# Editing a nanobody against a DUF3795 domain-containing protein

A tyrosine on one of the target's helices marks this site, where it meets both the CDR2 loop and the framework of the starting nanobody. The target is a DUF3795 domain-containing protein from *Candidatus* Cloacimonas sp. All structures and binding effects here are computed, and none has been checked by experiment.

Target sequence: MKKLISACGIDCSKCEAYIATINDDNDLRQKVAVEWSKRYQHQMSHAEINCNACQSEGIKFSWCAKCPIRACATAKGYRTCAECSDLPCDTNKFLYEVAPEALANLKELM

Starting nanobody: QVQLVESGGGLVQAEGSLRLSCLVSGDIPPPYVLGWYRQAPGKQREFVARIFFLFPIKYADSVRGRFTISKDNSKKTLYLQMGSLQPEDTAVYYCRLLSINSYWGQGTQVTVSS

Predicted structure:
Amino acid sequence: MKKLISACGIDCSKCEAYIATINDDNDLRQKVAVEWSKRYQHQMSHAEINCNACQSEGIKFSWCAKCPIRACATAKGYRTCAECSDLPCDTNKFLYEVAPEALANLKELM
Amino acid sequence: QVQLVESGGGLVQAEGSLRLSCLVSGDIPPPYVLGWYRQAPGKQREFVARIFFLFPIKYADSVRGRFTISKDNSKKTLYLQMGSLQPEDTAVYYCRLLSINSYWGQGTQVTVSS
């Protein structure tokens, strides 16, 4: 599967919300809505499970739409933080504590 | 402005169960990571479990299968359901919110007697 690297380095091609969106797969949207509702104890409907990936011009899942890492990269005209000489920085370094593969993805783009 | 307040600790007999709660007050926009850590007497604070919505829930090997982390967004509360407790689970348990800044609660004592 071809990688689709977000601003912070997370691979959007592995996200089930993205996969459901590009395939217009309502059964998968329902699965994700049930799983994420249970995980976070917050009711989500399948209609909320839409994301065209971090750096696309399309709709983004609500949490990704509010992401300060994406906002910073966009404001600087970068597609990813791999273009930033300060990587990792105070804005994004917390993510690499819990998801070091995201930083590895960015380094592959450098 | 972000505060984390743990509750639910106490004394429990081995093989018992306990549920910890962490009330999260204040606004932090996603993405952020929520987790539990613990510190036994004379030891360094260690990871227990974390939630980050894009990734599977992660547990320390020592608690996998016995502990369950969950969150209720409407109550702004993070939970740790602890089962099959053993004396080695005795520790102060801390809630953590990790984003640009790292925030910790005050901790809640869990003591497991034999």
């Amino acid at each position: 599967m071809k990688k689709l690297i977000s601003a912070c380095g997370i691979d959007c091609s592995k996200c089930e919300a993205y996969i459901a969106t590009i395939n217009d797969d309502n059964d998968l949207r329902q699965k994700v809505a049930v799983e994420w509702s249970k995980r976070y104890q917050h009711q989500m409907s399948h209609a909320e499970i839409n994301c065209n990936a971090c750096q696309s011009e399309g709709i983004k899942f609500s949490w990704c739409a509010k992401c300060p890492i994406r906002a910073c990269a966009t404001a600087k005209g970068y597609r990813t933080c791999a273009e930033c000489s300060d990587l990792p920085c105070d804005t994004n370094k917390f993510l690499y504590e819990v998801a070091p593969e995201a930083l590895a993805n960015l380094k592959e783009l450098m | 402005q972000v505060q984390l307040v743990e509750s639910g600790g106490g004394l429990v007999q081995a093989e018992g169960s306990l549920r910890l709660s962490c009330l999260v007050s204040g606004d932090i926009p996603p993405p952020y990571v929520l987790g539990w850590y613990r510190q036994a007497p004379g030891k360094q604070r260690e990871f227990v479990a974390r939630i980050f919505f894009l990734f599977p829930i992660k547990y320390a090997d020592s608690v996998r299968g016995r502990f369950t982390i969950s969150k209720d967004n409407s109550k702004k509360t993070l939970y740790l359901q602890m089962g099959s407790l053993q004396p080695e689970d005795t520790a102060v348990y801390y809630c953590r919110l990790l984003s640009i800044n790292s925030y910790w609660g005050q901790g809640t004592q869990v003591t497991v007697s034999s």

Numbering is sequential along each chain, with no antibody scheme. Every edit is to the binder, and each design is built from and compared with the best so far, called the working design.

## Design 1: leucine in place of Pro31, aspartate in place of Ser102

Pro31 in CDR1 rests on target Cys67, while Ser102 in CDR3 has no steady partner. The pair is predicted to enhance affinity and carries forward.

Leu31 meets target Phe94, binder Pro30 leaves target Trp63, and Asp102 makes no lasting contact. Leucine against an aromatic ring plausibly buries more nonpolar surface, though neither edit is tested alone.

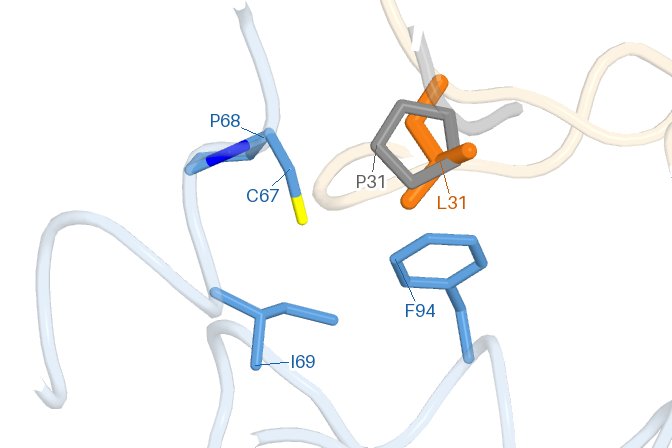
Leucine (orange) in place of Pro31 (gray), with target Cys67, Pro68, Ile69 and Phe94 (blue). Only one of the repeated predictions is pictured each time, with dashes for its possible hydrogen bonds; the text counts only contacts that most of the models share.

## Design 2: proline in place of Leu54, histidine in place of Ser99

Leu54 in CDR2 touches target Trp36 and hydrogen-bonds through its backbone to target Tyr40. Ser99 in CDR3 grazes target Phe94. The modeled consequence is weakened binding, so the working design stands.

Pro54's backbone bonds to target Arg39 instead, and His99 lies against target Phe94. Either edit could carry the cost.

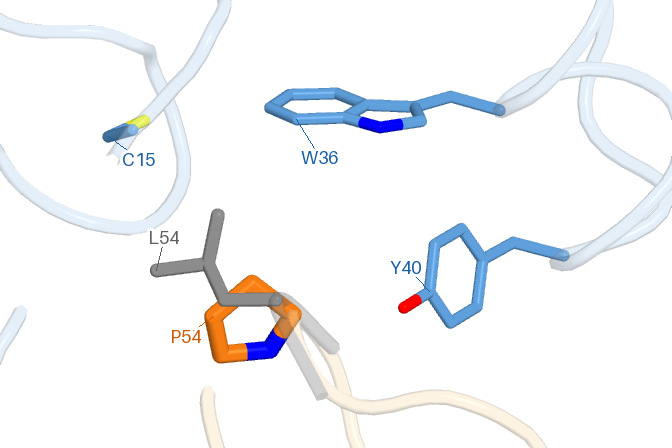
Proline in place of Leu54, with target Cys15, Trp36 and Tyr40.

## Design 3: proline in place of Leu54, leucine in place of Phe55

Leu54 contacts target Trp36 and Tyr40, and its neighbor Phe55 covers target Ile10 and Ala99. The predicted effect on binding is a large improvement, and both edits are kept.

Both new residues sit on target Ile10. Target Arg39 gains contacts with binder Ile51 and Ser70, plus a backbone-to-backbone hydrogen bond with binder Lys71. A stiff proline and a smaller neighbor may together let the loop and framework seat more closely.

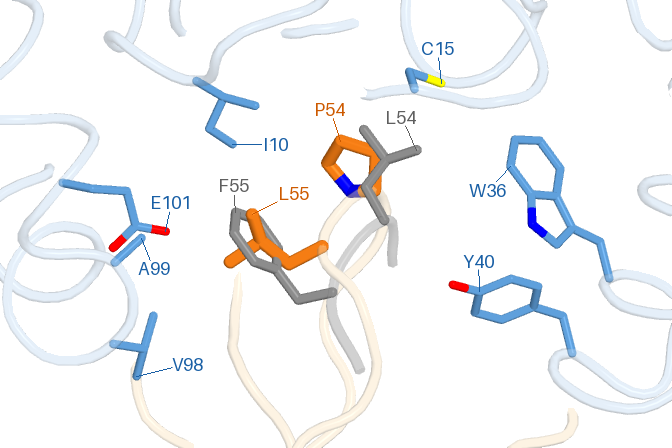
Proline and leucine in place of Leu54 and Phe55, with target Ile10, Trp36, Tyr40 and Ala99.

## Design 4: serine in place of Leu31, tryptophan in place of Phe53

Leu31 now touches target Pro68, Ile69 and Phe94. Phe53 in CDR2 occupies a largely aromatic pocket of target Trp36, Tyr40, Phe61, Trp63 and Cys64. In the model, these edits seem to disfavor complex formation, and both are dropped.

Trp53 keeps the same partners, but Ser31 misses target Ile69, and binder Arg50 loses its hydrogen bond to the backbone of target Val98. Serine may be too small and polar here, or tryptophan may displace the loop.

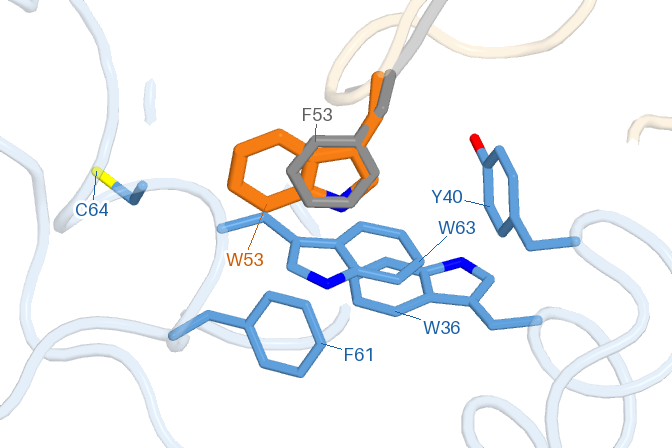
Tryptophan in place of Phe53, with target Trp36, Tyr40, Phe61 and Trp63.

## Design 5: tyrosine in place of both Leu31 and Phe53

Leu31 lies on the target's Pro68, Ile69 and Phe94 patch, and Phe53 fills the aromatic pocket. With these edits, recognition of the target is expected to deteriorate sharply. Neither is kept.

Tyr31 trades target Ile69 for Cys67, Tyr53 loses target Trp36 and Cys64, and binder Lys71 loses its backbone bond to target Gln41. The added bulk and hydroxyl groups may be hard to accommodate.

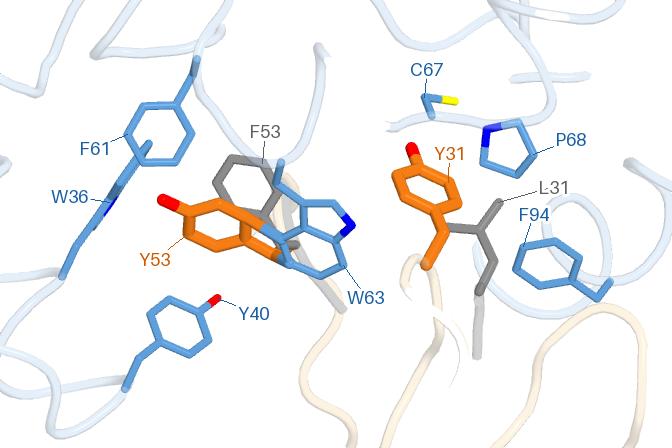
Tyrosines in place of Leu31 and Phe53, with target Trp36, Tyr40, Trp63, Pro68 and Phe94.

## Design 6: leucine in place of Val33, proline in place of Ile100

Val33 in CDR1 touches target Phe94 and Val98, while Ile100 in CDR3 skims target Asp90, Thr91 and Phe94. This variant's computed binding underperforms the working design, so it is set aside.

Leu33 retains only target Val98, and Pro100 settles on target Thr91. Poorer coverage of target Phe94 is one possible cause.

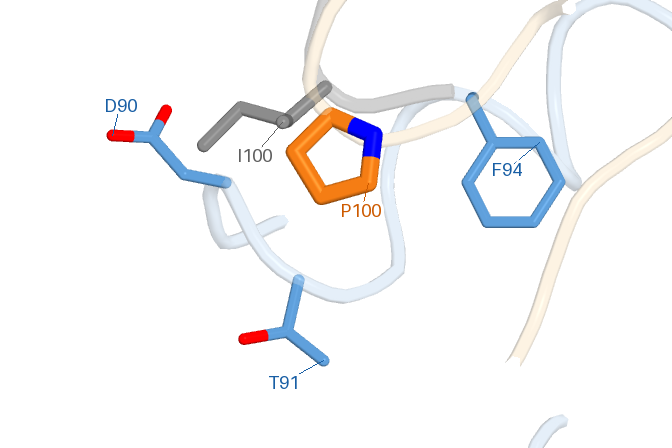
Proline in place of Ile100, with target Asp90, Thr91 and Phe94.

## Design 7: leucine in place of both Pro54 and Ile100

Pro54 rests on target Ile10, and Ile100 brushes target Asp90, Thr91 and Phe94. The pair is predicted to reduce affinity greatly and is dropped.

Leu54 still reaches target Ile10, and Leu100 meets target Thr91, but binder Phe53 loses target Tyr40 and Cys64. Proline's restricted backbone may help aim its neighbor into the pocket, although the second edit could also matter.

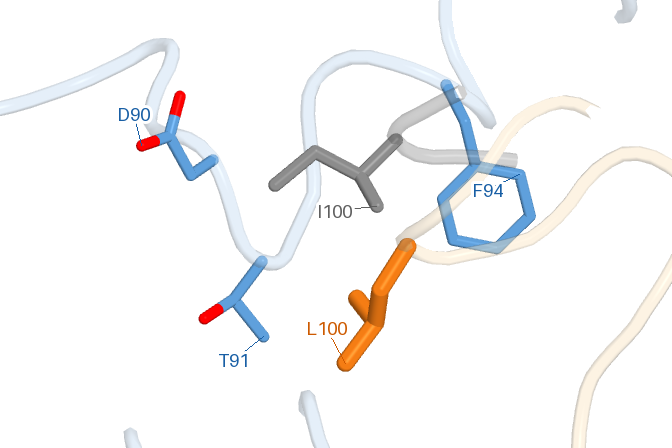
Leucine in place of Ile100, with target Asp90, Thr91 and Phe94.

## Design 8: phenylalanine in place of Leu55

Leu55 touches target Ile10. The computed consequence of restoring phenylalanine is greatly weakened binding, so leucine stays.

Phe55 reaches target Ile10, Leu95 and Ala99, yet binder Ser70 comes off target Arg39. This single edit shows that the model prefers leucine beside Pro54. The ring may gain local contacts at the expense of the framework's fit.

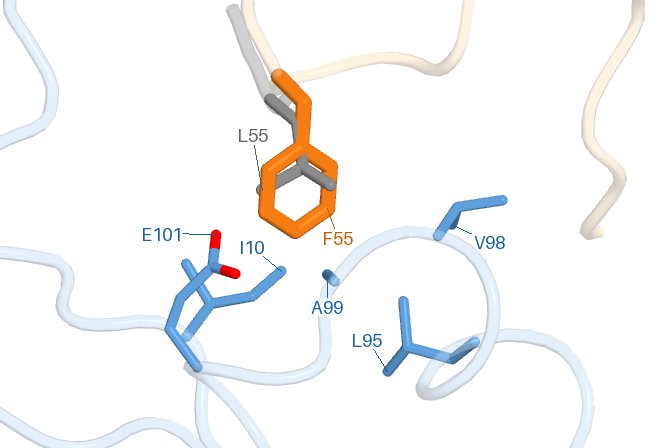
Phenylalanine in place of Leu55, with target Ile10, Leu95 and Ala99.

## Design 9: histidine in place of Phe53

Phe53 sits among target Trp36, Tyr40, Phe61, Trp63 and Cys64. Judged against the working design, the predicted effect on binding is about neutral, and phenylalanine stays.

His53 keeps target Trp36, Phe61 and Trp63 and hydrogen-bonds to target Tyr40. A compact, flat ring seems acceptable, with the polar bond perhaps offsetting lost nonpolar contact.

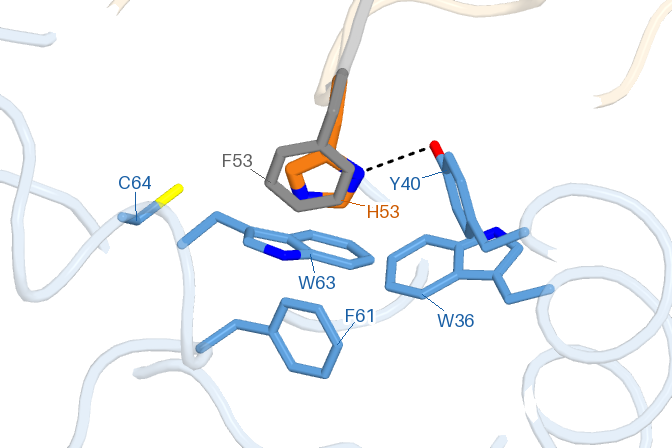
Histidine in place of Phe53, with target Trp36, Tyr40, Phe61 and Trp63.

## Design 10: leucine in place of Phe53, threonine in place of Ser99

Phe53 fills the aromatic pocket, and Ser99 just reaches target Phe94. In the model, the pair appears to disfavor complex formation strongly, and it is discarded.

Leu53 touches only target Tyr40 and Trp63, while Thr99 remains peripheral. An underfilled pocket is the likelier explanation, though the edits are not separated.

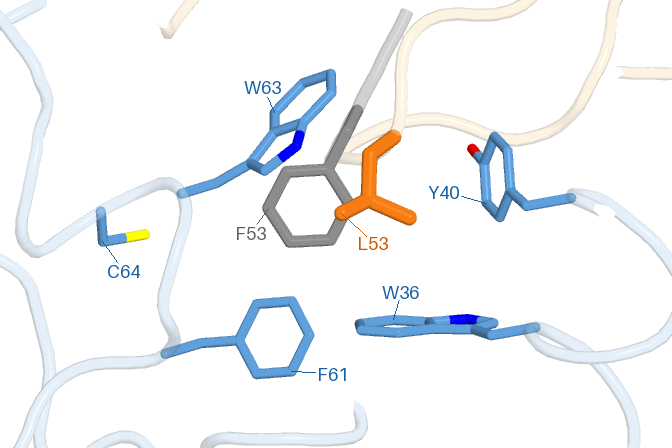
Leucine in place of Phe53, with target Trp36, Tyr40, Phe61 and Trp63.

## Design 11: proline in place of Leu31, aspartate in place of Ser99

Leu31 contacts target Pro68, Ile69 and Phe94, and Ser99 grazes that same phenylalanine. Should these edits be made, recognition is predicted to deteriorate greatly. The working design stands.

Pro31 exchanges target Ile69 for Cys67, Asp99 still only skims target Phe94, and binder Leu55 loses target Ile10. Shorter reach from CDR1 and a charge beside a nonpolar ring could both contribute.

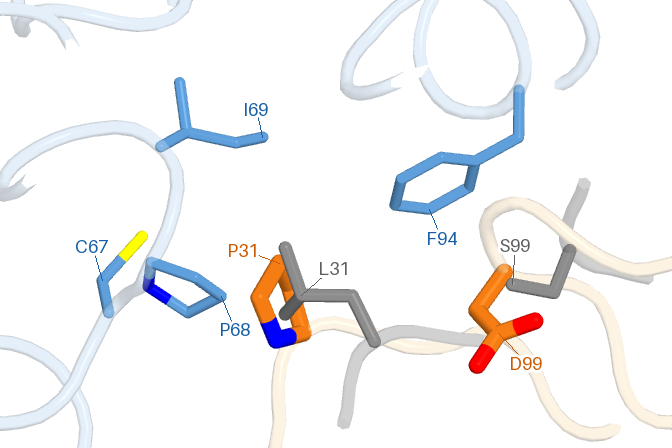
Proline and aspartate in place of Leu31 and Ser99, with target Cys67, Pro68, Ile69 and Phe94.

## Design 12: leucine in place of Pro54, aspartate in place of Asn101

Pro54 lies against target Ile10, while Asn101 in CDR3 has no consistent partner. The variant's modeled binding falls short of the working design, and neither edit is kept.

Leu54 holds target Ile10 and Asp101 stays unengaged, but binder Phe53 loses target Trp36 and Phe61. As in design 7, removing proline coincides with a disturbed pocket, suggesting that it shapes the loop.

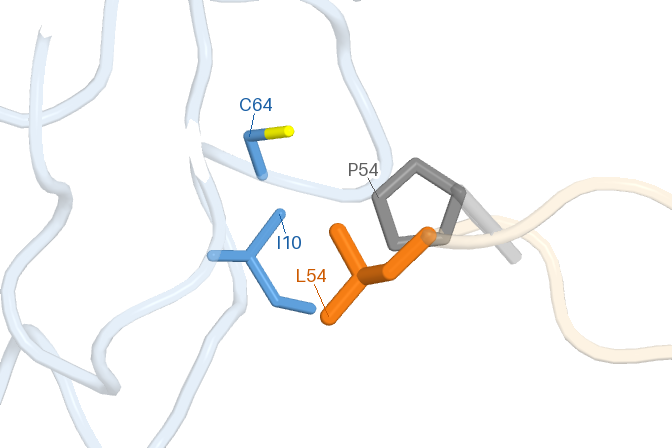
Leucine in place of Pro54, with target Ile10 and Cys64.

## Design 13: tryptophan in place of both Leu31 and Ser99

Leu31 covers target Pro68, Ile69 and Phe94, with Ser99 at the edge of that ring. The prediction classes the pair as affinity-reducing, so it is dropped.

Trp31 moves to target Trp63 and Lys66, while Trp99 takes over target Pro68 and Phe94. Binder Ile51 loses target Arg39, and binder Pro54 loses target Ile10. The large rings may shift the whole nanobody.

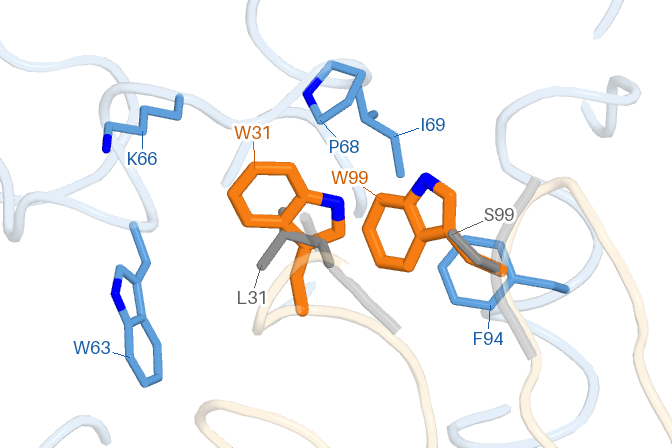
Tryptophans in place of Leu31 and Ser99, with the old binder laid onto the new pose beside target Trp63, Lys66, Pro68 and Phe94.

## Design 14: proline in place of Leu31, phenylalanine in place of Leu55

Leu31 touches target Pro68, Ile69 and Phe94, and Leu55 touches target Ile10. The expected consequence is weakened binding, so both leucines stay.

Pro31 misses target Ile69. Phe55 adds target Ala99 and a backbone hydrogen bond to target Tyr40, while binder Ile51 and Ser70 leave target Arg39, again suggesting poorer seating. The contacts do not clearly explain why this pair costs less than Phe55 alone.

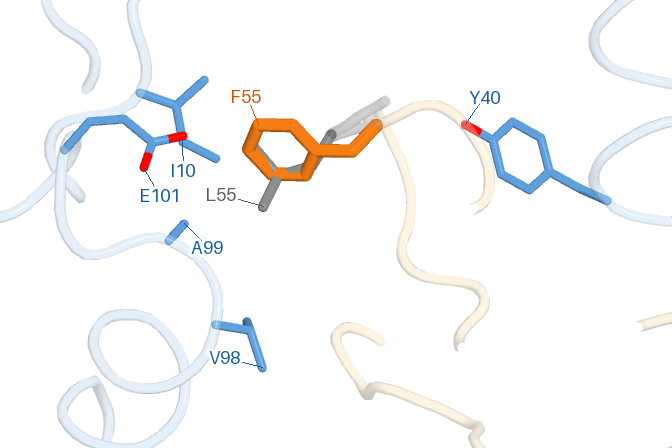
Phenylalanine in place of Leu55, with target Ile10, Tyr40 and Ala99.

## Design 15: aspartate in place of Leu55

Leu55 makes a nonpolar contact with target Ile10. The computed effect on binding is a large reduction, and leucine remains.

Asp55 gives up that contact and lies close to target Glu101. Repulsion between the carboxylates probably compounds the lost packing.

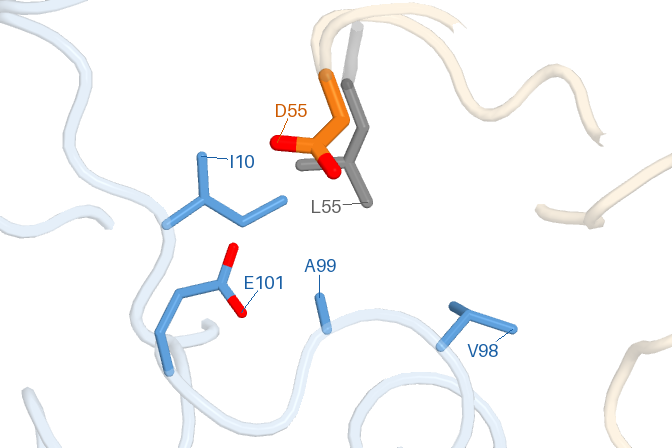
Aspartate in place of Leu55, with target Ile10 and Glu101.

## Design 16: threonine in place of Ile51

Ile51 in CDR2 leans on target Arg39 and Tyr40. In the model, the edit seems to disfavor complex formation, so isoleucine stays.

Thr51 only brushes target Tyr40, and binder Pro54 loses target Ile10. Threonine branches like isoleucine but is probably too short and polar to cover this surface.

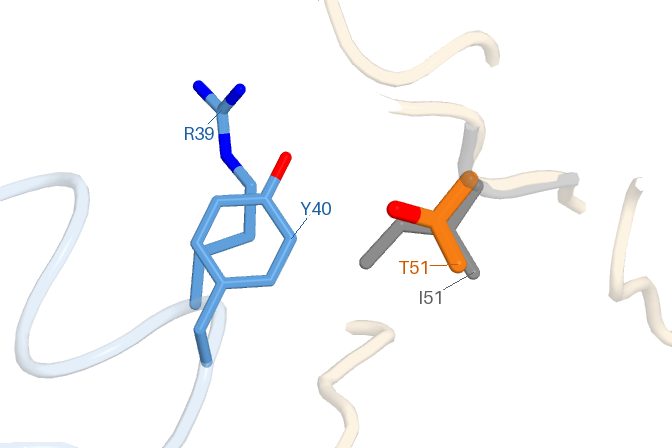
Threonine in place of Ile51, with target Arg39 and Tyr40.

## Design 17: tyrosine in place of Phe52

Phe52 in CDR2 rests on target Leu95. With this edit, recognition of the target is predicted to improve, and tyrosine is kept.

Tyr52 touches target Phe94 as well as Leu95, although binder Arg50 stops packing against target Val98. No new hydrogen bond appears, so the benefit may come from how the ring sits.

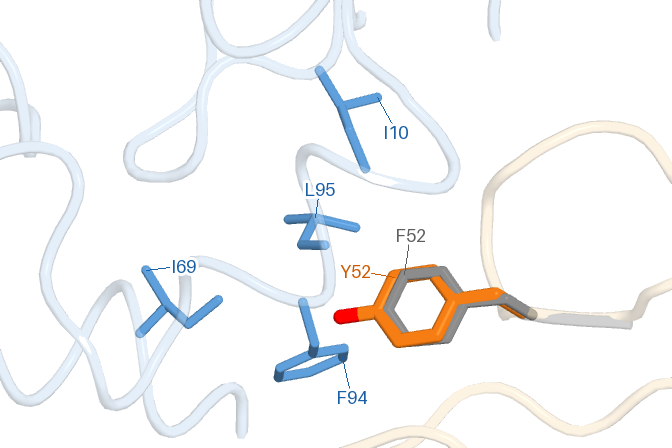
Tyrosine in place of Phe52, with target Ile10, Ile69, Phe94 and Leu95.

## The resulting nanobody

Design 17 is the best overall, carrying Leu31, Tyr52, Pro54, Leu55 and Asp102. Its interface is confidently modeled, and it is predicted to bind far better than the start.

Final sequence: QVQLVESGGGLVQAEGSLRLSCLVSGDIPPLYVLGWYRQAPGKQREFVARIYFPLPIKYADSVRGRFTISKDNSKKTLYLQMGSLQPEDTAVYYCRLLSINDYWGQGTQVTVSS

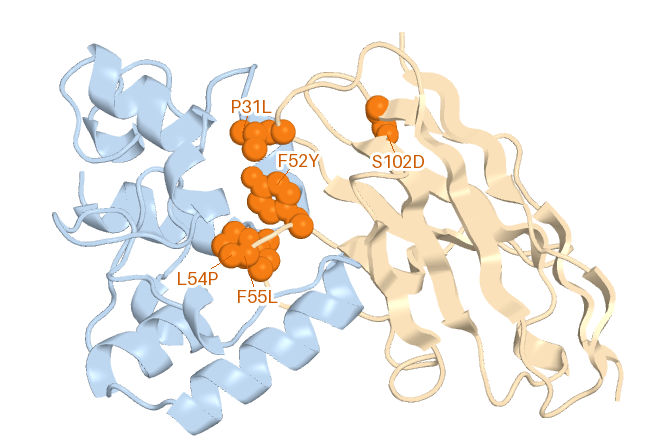
The final complex, with the target pale blue, the binder pale orange and side chains that differ from the start as orange spheres.

## What this target wants

The predictions favor an interface led by CDR2. Binder position 53 suits a compact aromatic ring, phenylalanine or histidine, in the pocket around target Tyr40. Nearby, they favor isoleucine at 51, tyrosine at 52, and proline at 54 together with leucine at 55 against target Ile10.

The preferred design also covers target Phe94 with binder Leu31 and Val33, though the evidence for both comes from paired edits. It retains backbone bonds from binder Lys71 to target Arg39 and Gln41, and a salt bridge from binder Arg96 to target Glu97, but neither binder position is tested.

The predictions argue most directly against phenylalanine or aspartate at binder position 55 and threonine at 51. Paired edits add caution about replacing Leu31 or Pro54, or putting leucine, tyrosine or tryptophan at 53. Avoid adding bulk just to touch more residues, since the models can favor a smaller side chain that leaves the rest of the interface seated.